The target was an HPt domain-containing protein from Amylibacter, and the sequence used may represent a single domain of it. The binding site was a helical surface combining hydrophobic side chains with several acidic ones.

Target sequence: MIDWAQIQQLEQDVGTEDLAEVTEVFLEEVDQAIDALRGVASLPNSDMASALHFLKGSAANLGFVQFANLCSDGEQLANNGASDAVKLEEIIATYDQSKHQFISQASNHCGLDFK

Starting sequence of the 94-residue minibinder: DEQRRRIEEAVRRVLARLEPDDRGADRLEERYERVYARLRRNGASRTPVRIEFLAARRALREGRREEAFELLVELFGRYLSGEAAEEVLRELER

The two are predicted to dock like this:
Amino acid sequence: MIDWAQIQQLEQDVGTEDLAEVTEVFLEEVDQAIDALRGVASLPNSDMASALHFLKGSAANLGFVQFANLCSDGEQLANNGASDAVKLEEIIATYDQSKHQFISQASNHCGLDFK
Amino acid sequence: DEQRRRIEEAVRRVLARLEPDDRGADRLEERYERVYARLRRNGASRTPVRIEFLAARRALREGRREEAFELLVELFGRYLSGEAAEEVLRELER
């Protein structure tokens, strides 16, 4: 679910302290957006496309590749007028799983230390 | 194109005023919130903008002015088009 090589490259690019800041920015921003989608059955096409585009853009930078791919697929559906076909529950569950994997395994791959 | 050239000129002007050390990096950081606020209006997400801005700041802090230039030009080129570019570049230069 996580591309750790991408995260390690990011750590090299910005340094460990800044990686920690980026991670906090990412988790806060995406947790809030995901929480807003919990229990939502559907959204208008443009609202769905906007939400998934935002999530995709954020996730791709932290190696959340499986989640980002699902967001991309959902965005395409919404752009084609099929937002009711978007599997939001699957997208949300994949984020939750990816986040737990990221938090539990990060110290094995980079300098991040979660509490 | 013309927009890319304007971005390059604005970024070069700002970086020419900033020392390639801790002080210049801190002065670049002072611009972040205003610049992000404008990029947000153009569809930018917080995470990727912060990543690129931090990378540019670190490059400047470590004396790599040309790398900081390339990173900022690429960041603004990704999100700016037309009239919106003027506002973001103005905030960058403040």
């Amino acid at each position: 679910m996580i591309d750790w090589a991408q995260i390690q490259q990011l750590e090299q690019d910005v340094g460990t302290e800044d990686l920690a800041e980026v991670t906090e920015v990412f988790l806060e921003e995406v947790d809030q957006a995901i929480d807003a989608l919990r229990g939502v059955a559907s959204l208008p096409n443009s609202d769905m496309a906007s939400a998934l585009h935002f999530l995709k853009g954020s996730a791709a930078n932290l190696g959340f590749v499986q989640f980002a791919n699902l967001c991309s697929d959902g965005e395409q559906l919404a752009n084609n007028g099929a937002s009711d076909a978007v599997k939001l529950e699957e997208i949300i569950a994949t984020y939750d799983q990816s986040k737990h994997q990221f938090i539990s395994q990060a110290s094995n791959h980079c300098g991040l230390d979660f509490k | 194109d013309e927009q890319r050239r304007r971005i390059e000129e604005a970024v070069r002007r700002v970086l020419a005023r900033l020392e390639p050390d801790d002080r210049g990096a801190d002065r670049l950081e002072e611009r972040y919130e205003r610049v992000y606020a404008r990029l947000r209006r153009n569809g930018a997400s917080r995470t990727p903008v912060r990543i690129e801005f931090l990378a540019a700041r670190r490059a400047l802090r470590e004396g790599r002015r040309e790398e900081a230039f390339e990173l900022l030009v690429e960041l603004f080129g990704r999100y700016l088009s037309g009239e919106a570019a003027e506002e973001v570049l103005r905030e960058l230069e403040r």

The binder engaged the site mainly through its third helix and the preceding loop. All structures and changes in binding described here came from computational modelling of the interface, and none was measured.

## Design 1: G24A

Binder Gly24, in helix 2, had no stable contact with the target. Replacing it with alanine left computed binding essentially unchanged. Ala24 also lay away from the interface, and the starting sequence remained the baseline.

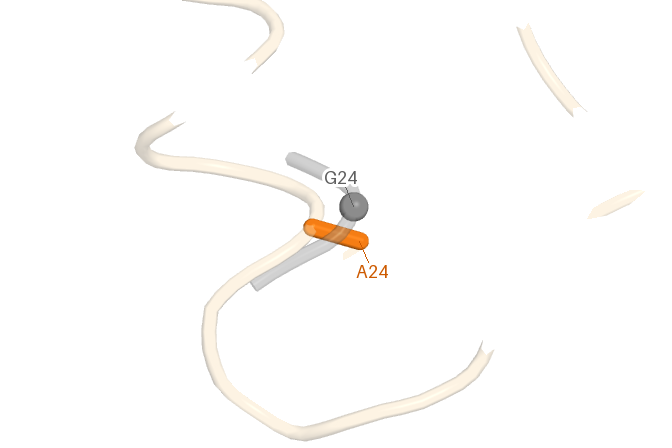
G24A, with no target residue near enough to draw; close-ups show old side chains in gray, new ones in orange and target residues in blue. Only one of the repeated predictions is pictured each time, with dashes for its possible hydrogen bonds; some don't hold up in repeat predictions, and the text doesn't count them.

## Design 2: R50K/R57N

In binder helix 3, Arg50 and Arg57 formed salt bridges with target Glu21 and Asp18, respectively. The double mutation was predicted to diminish binding and was dropped. No reliable binding pose emerged. Asparagine lacks a charge and lysine offers fewer hydrogen bonds than arginine, so either change may have contributed.

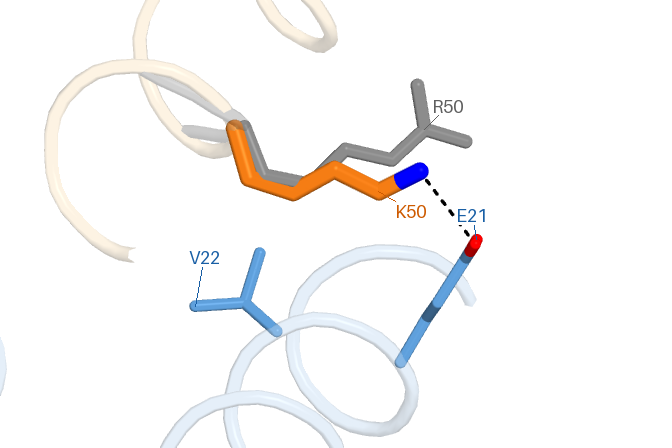
R50K beside target Glu21 and Val22.

## Design 3: P48V

Binder Pro48, early in helix 3, grazed target Ser58 and Asn61. With valine there, computed binding rose sharply, and this design became the baseline. Val48 only brushed target Gly57 and Asn61, but binder Ser45 gained a hydrogen bond to target Ser58. Removing the rigid proline may have let the adjacent loop settle against the site.

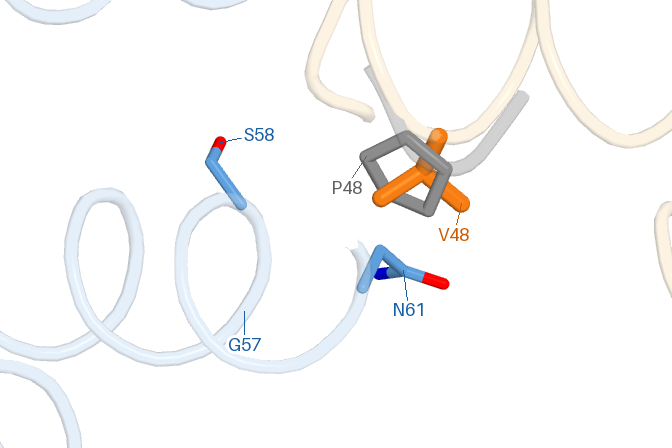
P48V near target Gly57, Ser58 and Asn61.

## Design 4: S45H/L54R

Binder loop residue Ser45 lay against target Phe54 and hydrogen-bonded to Ser58, while Leu54 in helix 3 rested on target Val14 and Asp18. The calculation strongly disfavored the pair, which was discarded. The binder could not be placed with confidence, possibly because histidine crowded the loop or arginine fitted the leucine's space poorly.

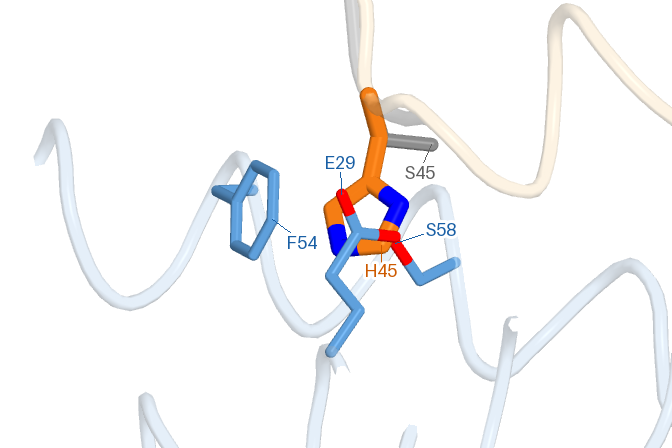
S45H, overlaid on the earlier pose, with target Glu29, Phe54 and Ser58.

## Design 5: E52Y/R58A

In helix 3, binder Glu52 had no persistent target contact, whereas Arg58 leaned on target Val14 and hydrogen-bonded to its backbone. These mutations were predicted to boost binding and joined the baseline.

Tyr52 lightly touched target Asn61, as Ala58 did target Asp13 and Val14. Binder Thr47, Val48 and Arg50 gained packing against target Ser58, Gly57 and Val22, respectively, while Leu54 lost its contact with target Val14. The helix may have reseated slightly, although neither mutation could be credited alone.

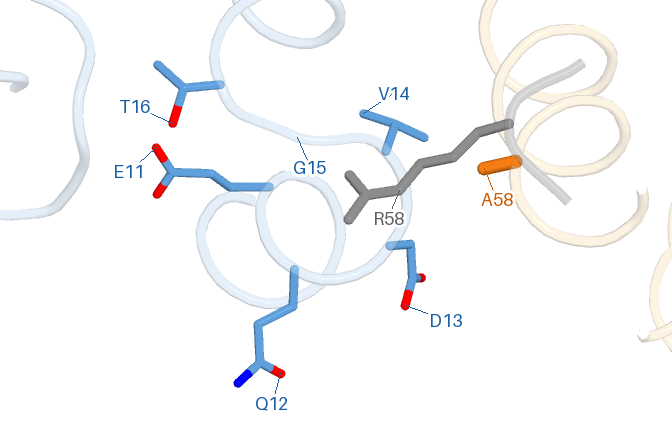
R58A near target Asp13, Val14 and Gly15.

## Design 6: T47S/I51V

Binder Thr47 sat against target Phe26 and Ser58 and hydrogen-bonded to Glu29 through both backbone and side chain. One turn along helix 3, Ile51 contacted target Leu10, Val22 and Asn61. Computed binding fell steeply when both were shortened, so the baseline was kept. No dependable pose was obtained. Each mutation removed a methyl group, suggesting that the center of the interface needed close filling.

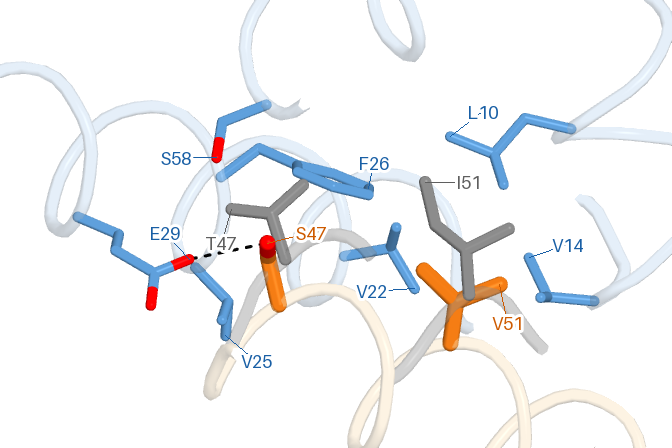
T47S/I51V facing target Leu10, Val22, Phe26 and Glu29.

## Design 7: L54R/R78Q

Binder Leu54 now lay against target Asp18 and Val22, and Arg78 in helix 4 grazed target Asn61. This combination was heavily disfavored by the calculation and was set aside. The bound arrangement was uncertain. Since design 4 shared L54R, arginine at this partly hydrophobic patch was the likelier cause, despite the nearby acidic residues.

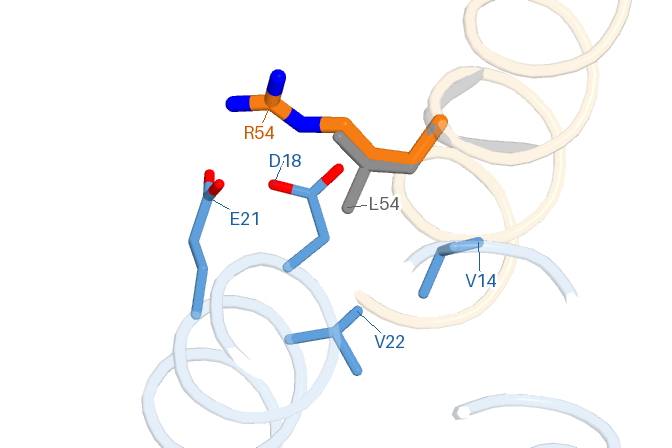
L54R, overlaid on the earlier pose, with target Val14, Asp18, Glu21 and Val22.

## Design 8: V48R/Y79F

Binder Val48 packed against target Gly57 and Asn61, and Tyr79 in helix 4 skimmed target His53 and Gly57. Computed binding went down, and neither mutation was retained. Arg48 contacted target Gly57 and hydrogen-bonded to its backbone but no longer packed against Asn61, while Phe79 made no lasting contact. The new hydrogen bond apparently did not offset these losses.

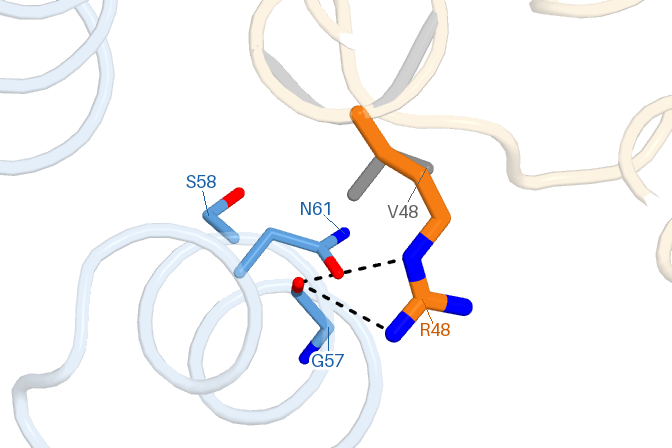
V48R beside target Gly57, Ser58 and Asn61.

## Design 9: T47A/Y52F/L54E/A55L

Along binder helix 3, Thr47 engaged target Phe26, Glu29 and Ser58, and Leu54 met target Asp18 and Val22. Binder Tyr52 and Ala55 brushed target Asn61 and Val14, respectively. Together, the mutations were predicted to diminish binding greatly, and the baseline stood. The model found no convincing pose. Plausible causes included loss of the threonine hydroxyl and repulsion between Glu54 and target Asp18.

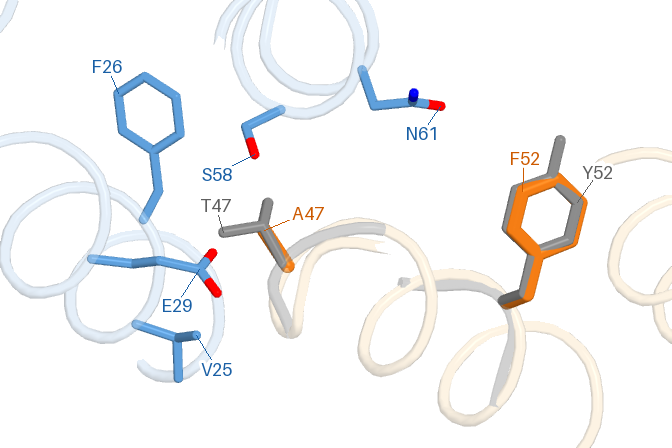
T47A/Y52F, overlaid on the earlier pose, with target Phe26, Glu29, Ser58 and Asn61.

## Design 10: A55R/R78L

Binder Ala55 and Arg78 made only marginal contacts, with target Val14 and Asn61, respectively. The calculation favored this design, making it the new baseline. Arg55 reached target Leu10, binder Leu54 regained its packing against target Val14, and Leu78 had no stable target contact. The long aliphatic stem of Arg55 may have extended the hydrophobic interface, though its effect was not isolated.

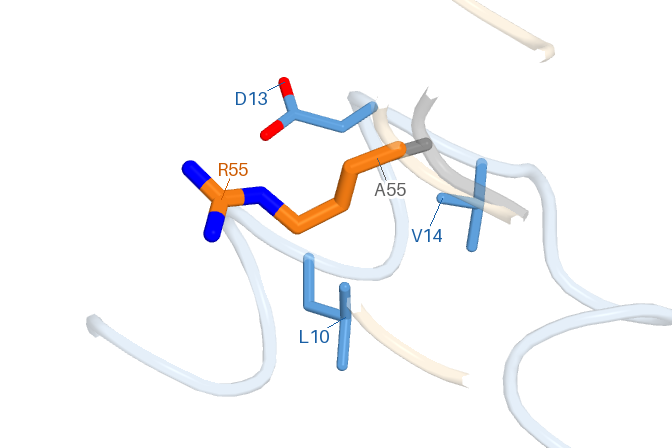
A55R near target Leu10, Asp13 and Val14.

## Design 11: G43D/A44G

Binder loop residues Gly43 and Ala44 both grazed target Phe54. Predicted binding held about level, so the mutations were not carried forward. Asp43 and Gly44 kept the same glancing contacts, and binder Val48 gained packing against target Asn61. These loop positions appeared to be peripheral.

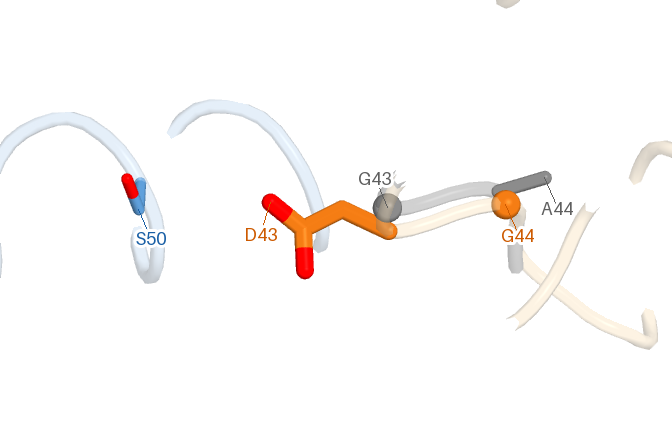
G43D/A44G with target Ser50.

## Design 12: R46F/A58H

At the start of helix 3, binder Arg46 rested on target Val25 and made a backbone hydrogen bond to Glu29. Binder Ala58 lightly touched target Asp13 and Val14. Computed binding dropped markedly, leaving the baseline in place.

Phe46 kept the arginine's contacts and added target Val22, while His58 packed against target Asp13 and hydrogen-bonded to its backbone. However, binder Thr47 lost its backbone hydrogen bond to target Glu29. That loss, or removal of a positive charge near an acidic surface, may have outweighed the added contacts.

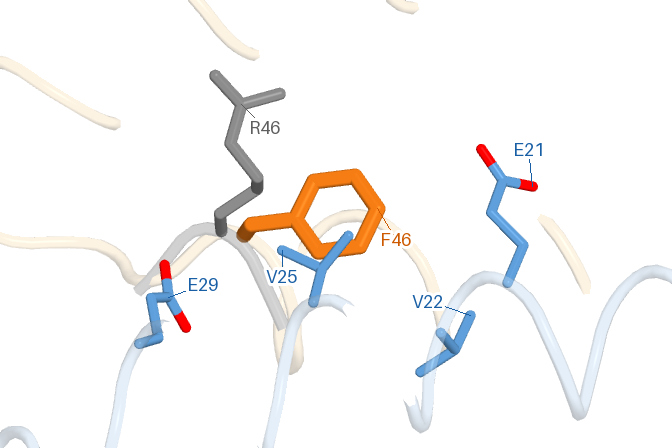
R46F beside target Glu21, Val22, Val25 and Glu29.

## Design 13: T47M

Binder Thr47, which contacted target Phe26 and Ser58 and hydrogen-bonded to Glu29, was mutated alone. Methionine was strongly disfavored by the calculation and was not adopted. Met47 packed against target Val25, Phe26, Asn61 and Leu62 and preserved the backbone bond to Glu29, but the side-chain bond disappeared. Binder Leu54 also lost contact with target Val14. Broader hydrophobic contact seemingly could not replace a compact side chain offering a hydroxyl to the carboxylate.

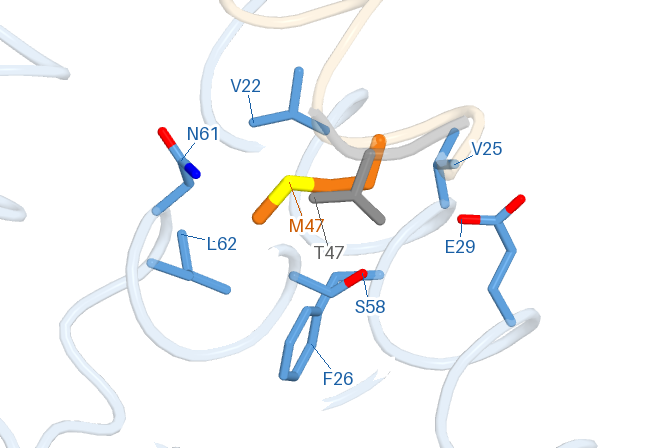
T47M among target Val25, Phe26, Glu29, Asn61 and Leu62.

## Design 14: G43R/I51L/L54M/A84N

Binder Ile51 contacted target Leu10, Val22 and Asn61, and Leu54 lay on target Val14 and Asp18. In the binder's loops, Gly43 brushed target Phe54 and Ala84 had no steady partner. Computed binding went up, and all four mutations entered the baseline.

Leu51 kept the isoleucine's partners, while Met54 lay across target Asp18, Glu21 and Val22. Arg43 only skimmed target Ser50 and Phe54, and Asn84 stayed off the interface. A closer fit along helix 3 or added positive charge could have helped, but the contributions were not separable.

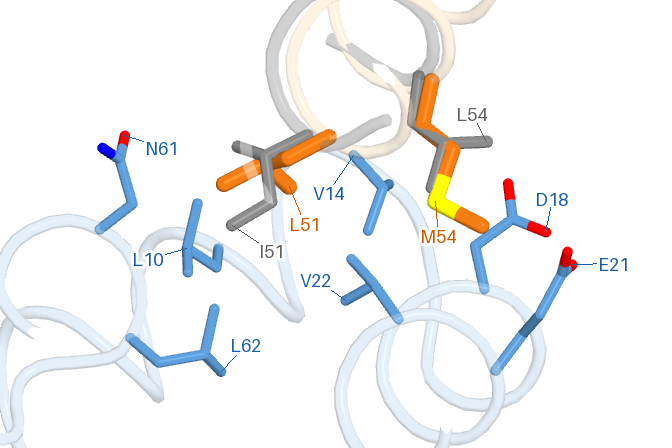
I51L/L54M facing target Leu10, Asp18, Glu21, Val22 and Asn61.

## Design 15: M54H

Binder Met54 spanned target Asp18, Glu21 and Val22. Histidine made little difference to computed binding, and the baseline kept methionine. His54 packed against target Val14, Asp18 and Val22 and hydrogen-bonded to Asp18 and Glu21, while binder Arg50 lost its packing with target Val22. The new bonds may have just balanced that loss and the cost of burying a polar ring.

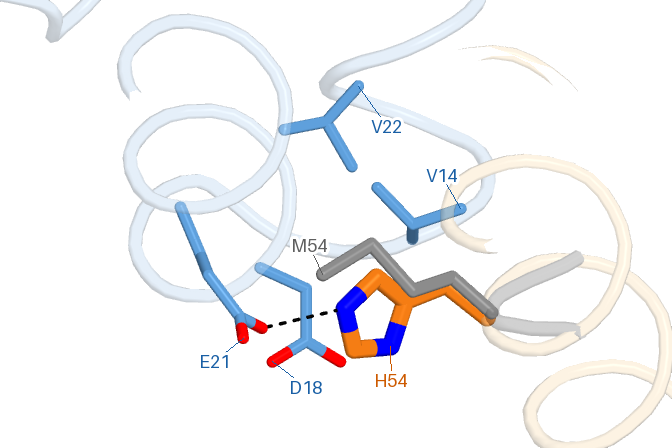
M54H with target Val14, Asp18, Glu21 and Val22.

## Design 16: A16E/R46D/V49F/M54D

Binder Ala16 in helix 1 and Val49 in helix 3 had no consistent target contacts. Binder Arg46 engaged target Val25 and Glu29, and Met54 covered target Asp18, Glu21 and Val22. The set was predicted to diminish binding severely and was discarded. No well-defined complex resulted, probably because the new aspartates faced target carboxylates.

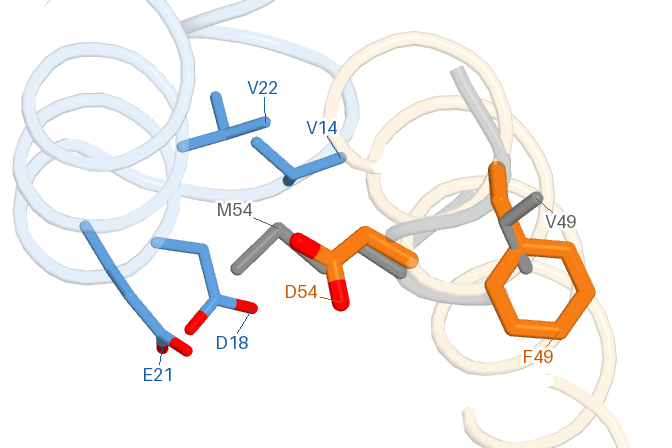
M54D/V49F, overlaid on the earlier pose, with target Val14, Asp18, Glu21 and Val22.

## Final design and target preferences

Design 14 was the best overall, with a confidently modelled interface and computed binding far above that of the starting sequence. It carried G43R/P48V/I51L/E52Y/L54M/A55R/R58A/R78L/A84N.

Final sequence: DEQRRRIEEAVRRVLARLEPDDRGADRLEERYERVYARLRRNRASRTVVRLYFMRARAALREGRREEAFELLVELFGLYLSGENAEEVLRELER

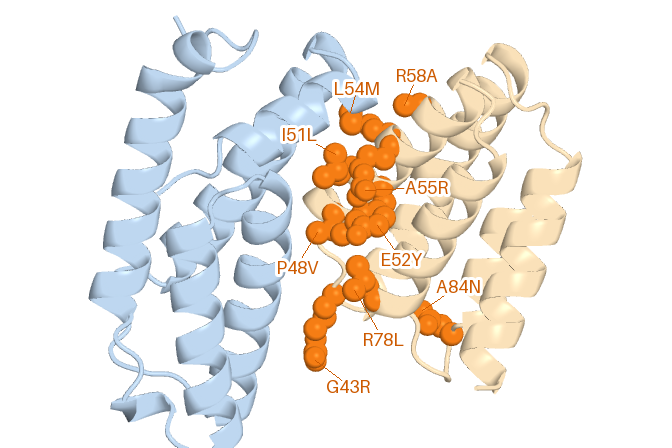
The final complex, with the target in pale blue, the binder in pale orange and side chains that differ from the start as orange spheres.

The predictions favored a compact polar anchor at the start of binder helix 3. Ser45, the Arg46 backbone and Thr47 all hydrogen-bonded to target Glu29, with Ser45 also bonding to target Ser58 and Thr47 resting on target Phe26. Valine in place of proline at binder position 48 gave the only gain traceable to a single mutation.

Further along the helix, the calculation favored leucine or isoleucine at 51 against target Leu10 and Val22, and a sizeable, largely uncharged residue at 54, such as methionine, leucine or histidine. The preferred designs kept binder Arg50 and Arg57, which paired with target Glu21 and Asp18, and added Arg55 against target Leu10.

The predictions argued most directly against replacing binder Thr47, even with a residue that made more contacts. With less certainty, because the mutations came in combinations, they also disfavored arginine or acidic residues at 54, bulky residues at 45 or 48, a shorter side chain at 51, and loss of the arginines at 46, 50 and 57.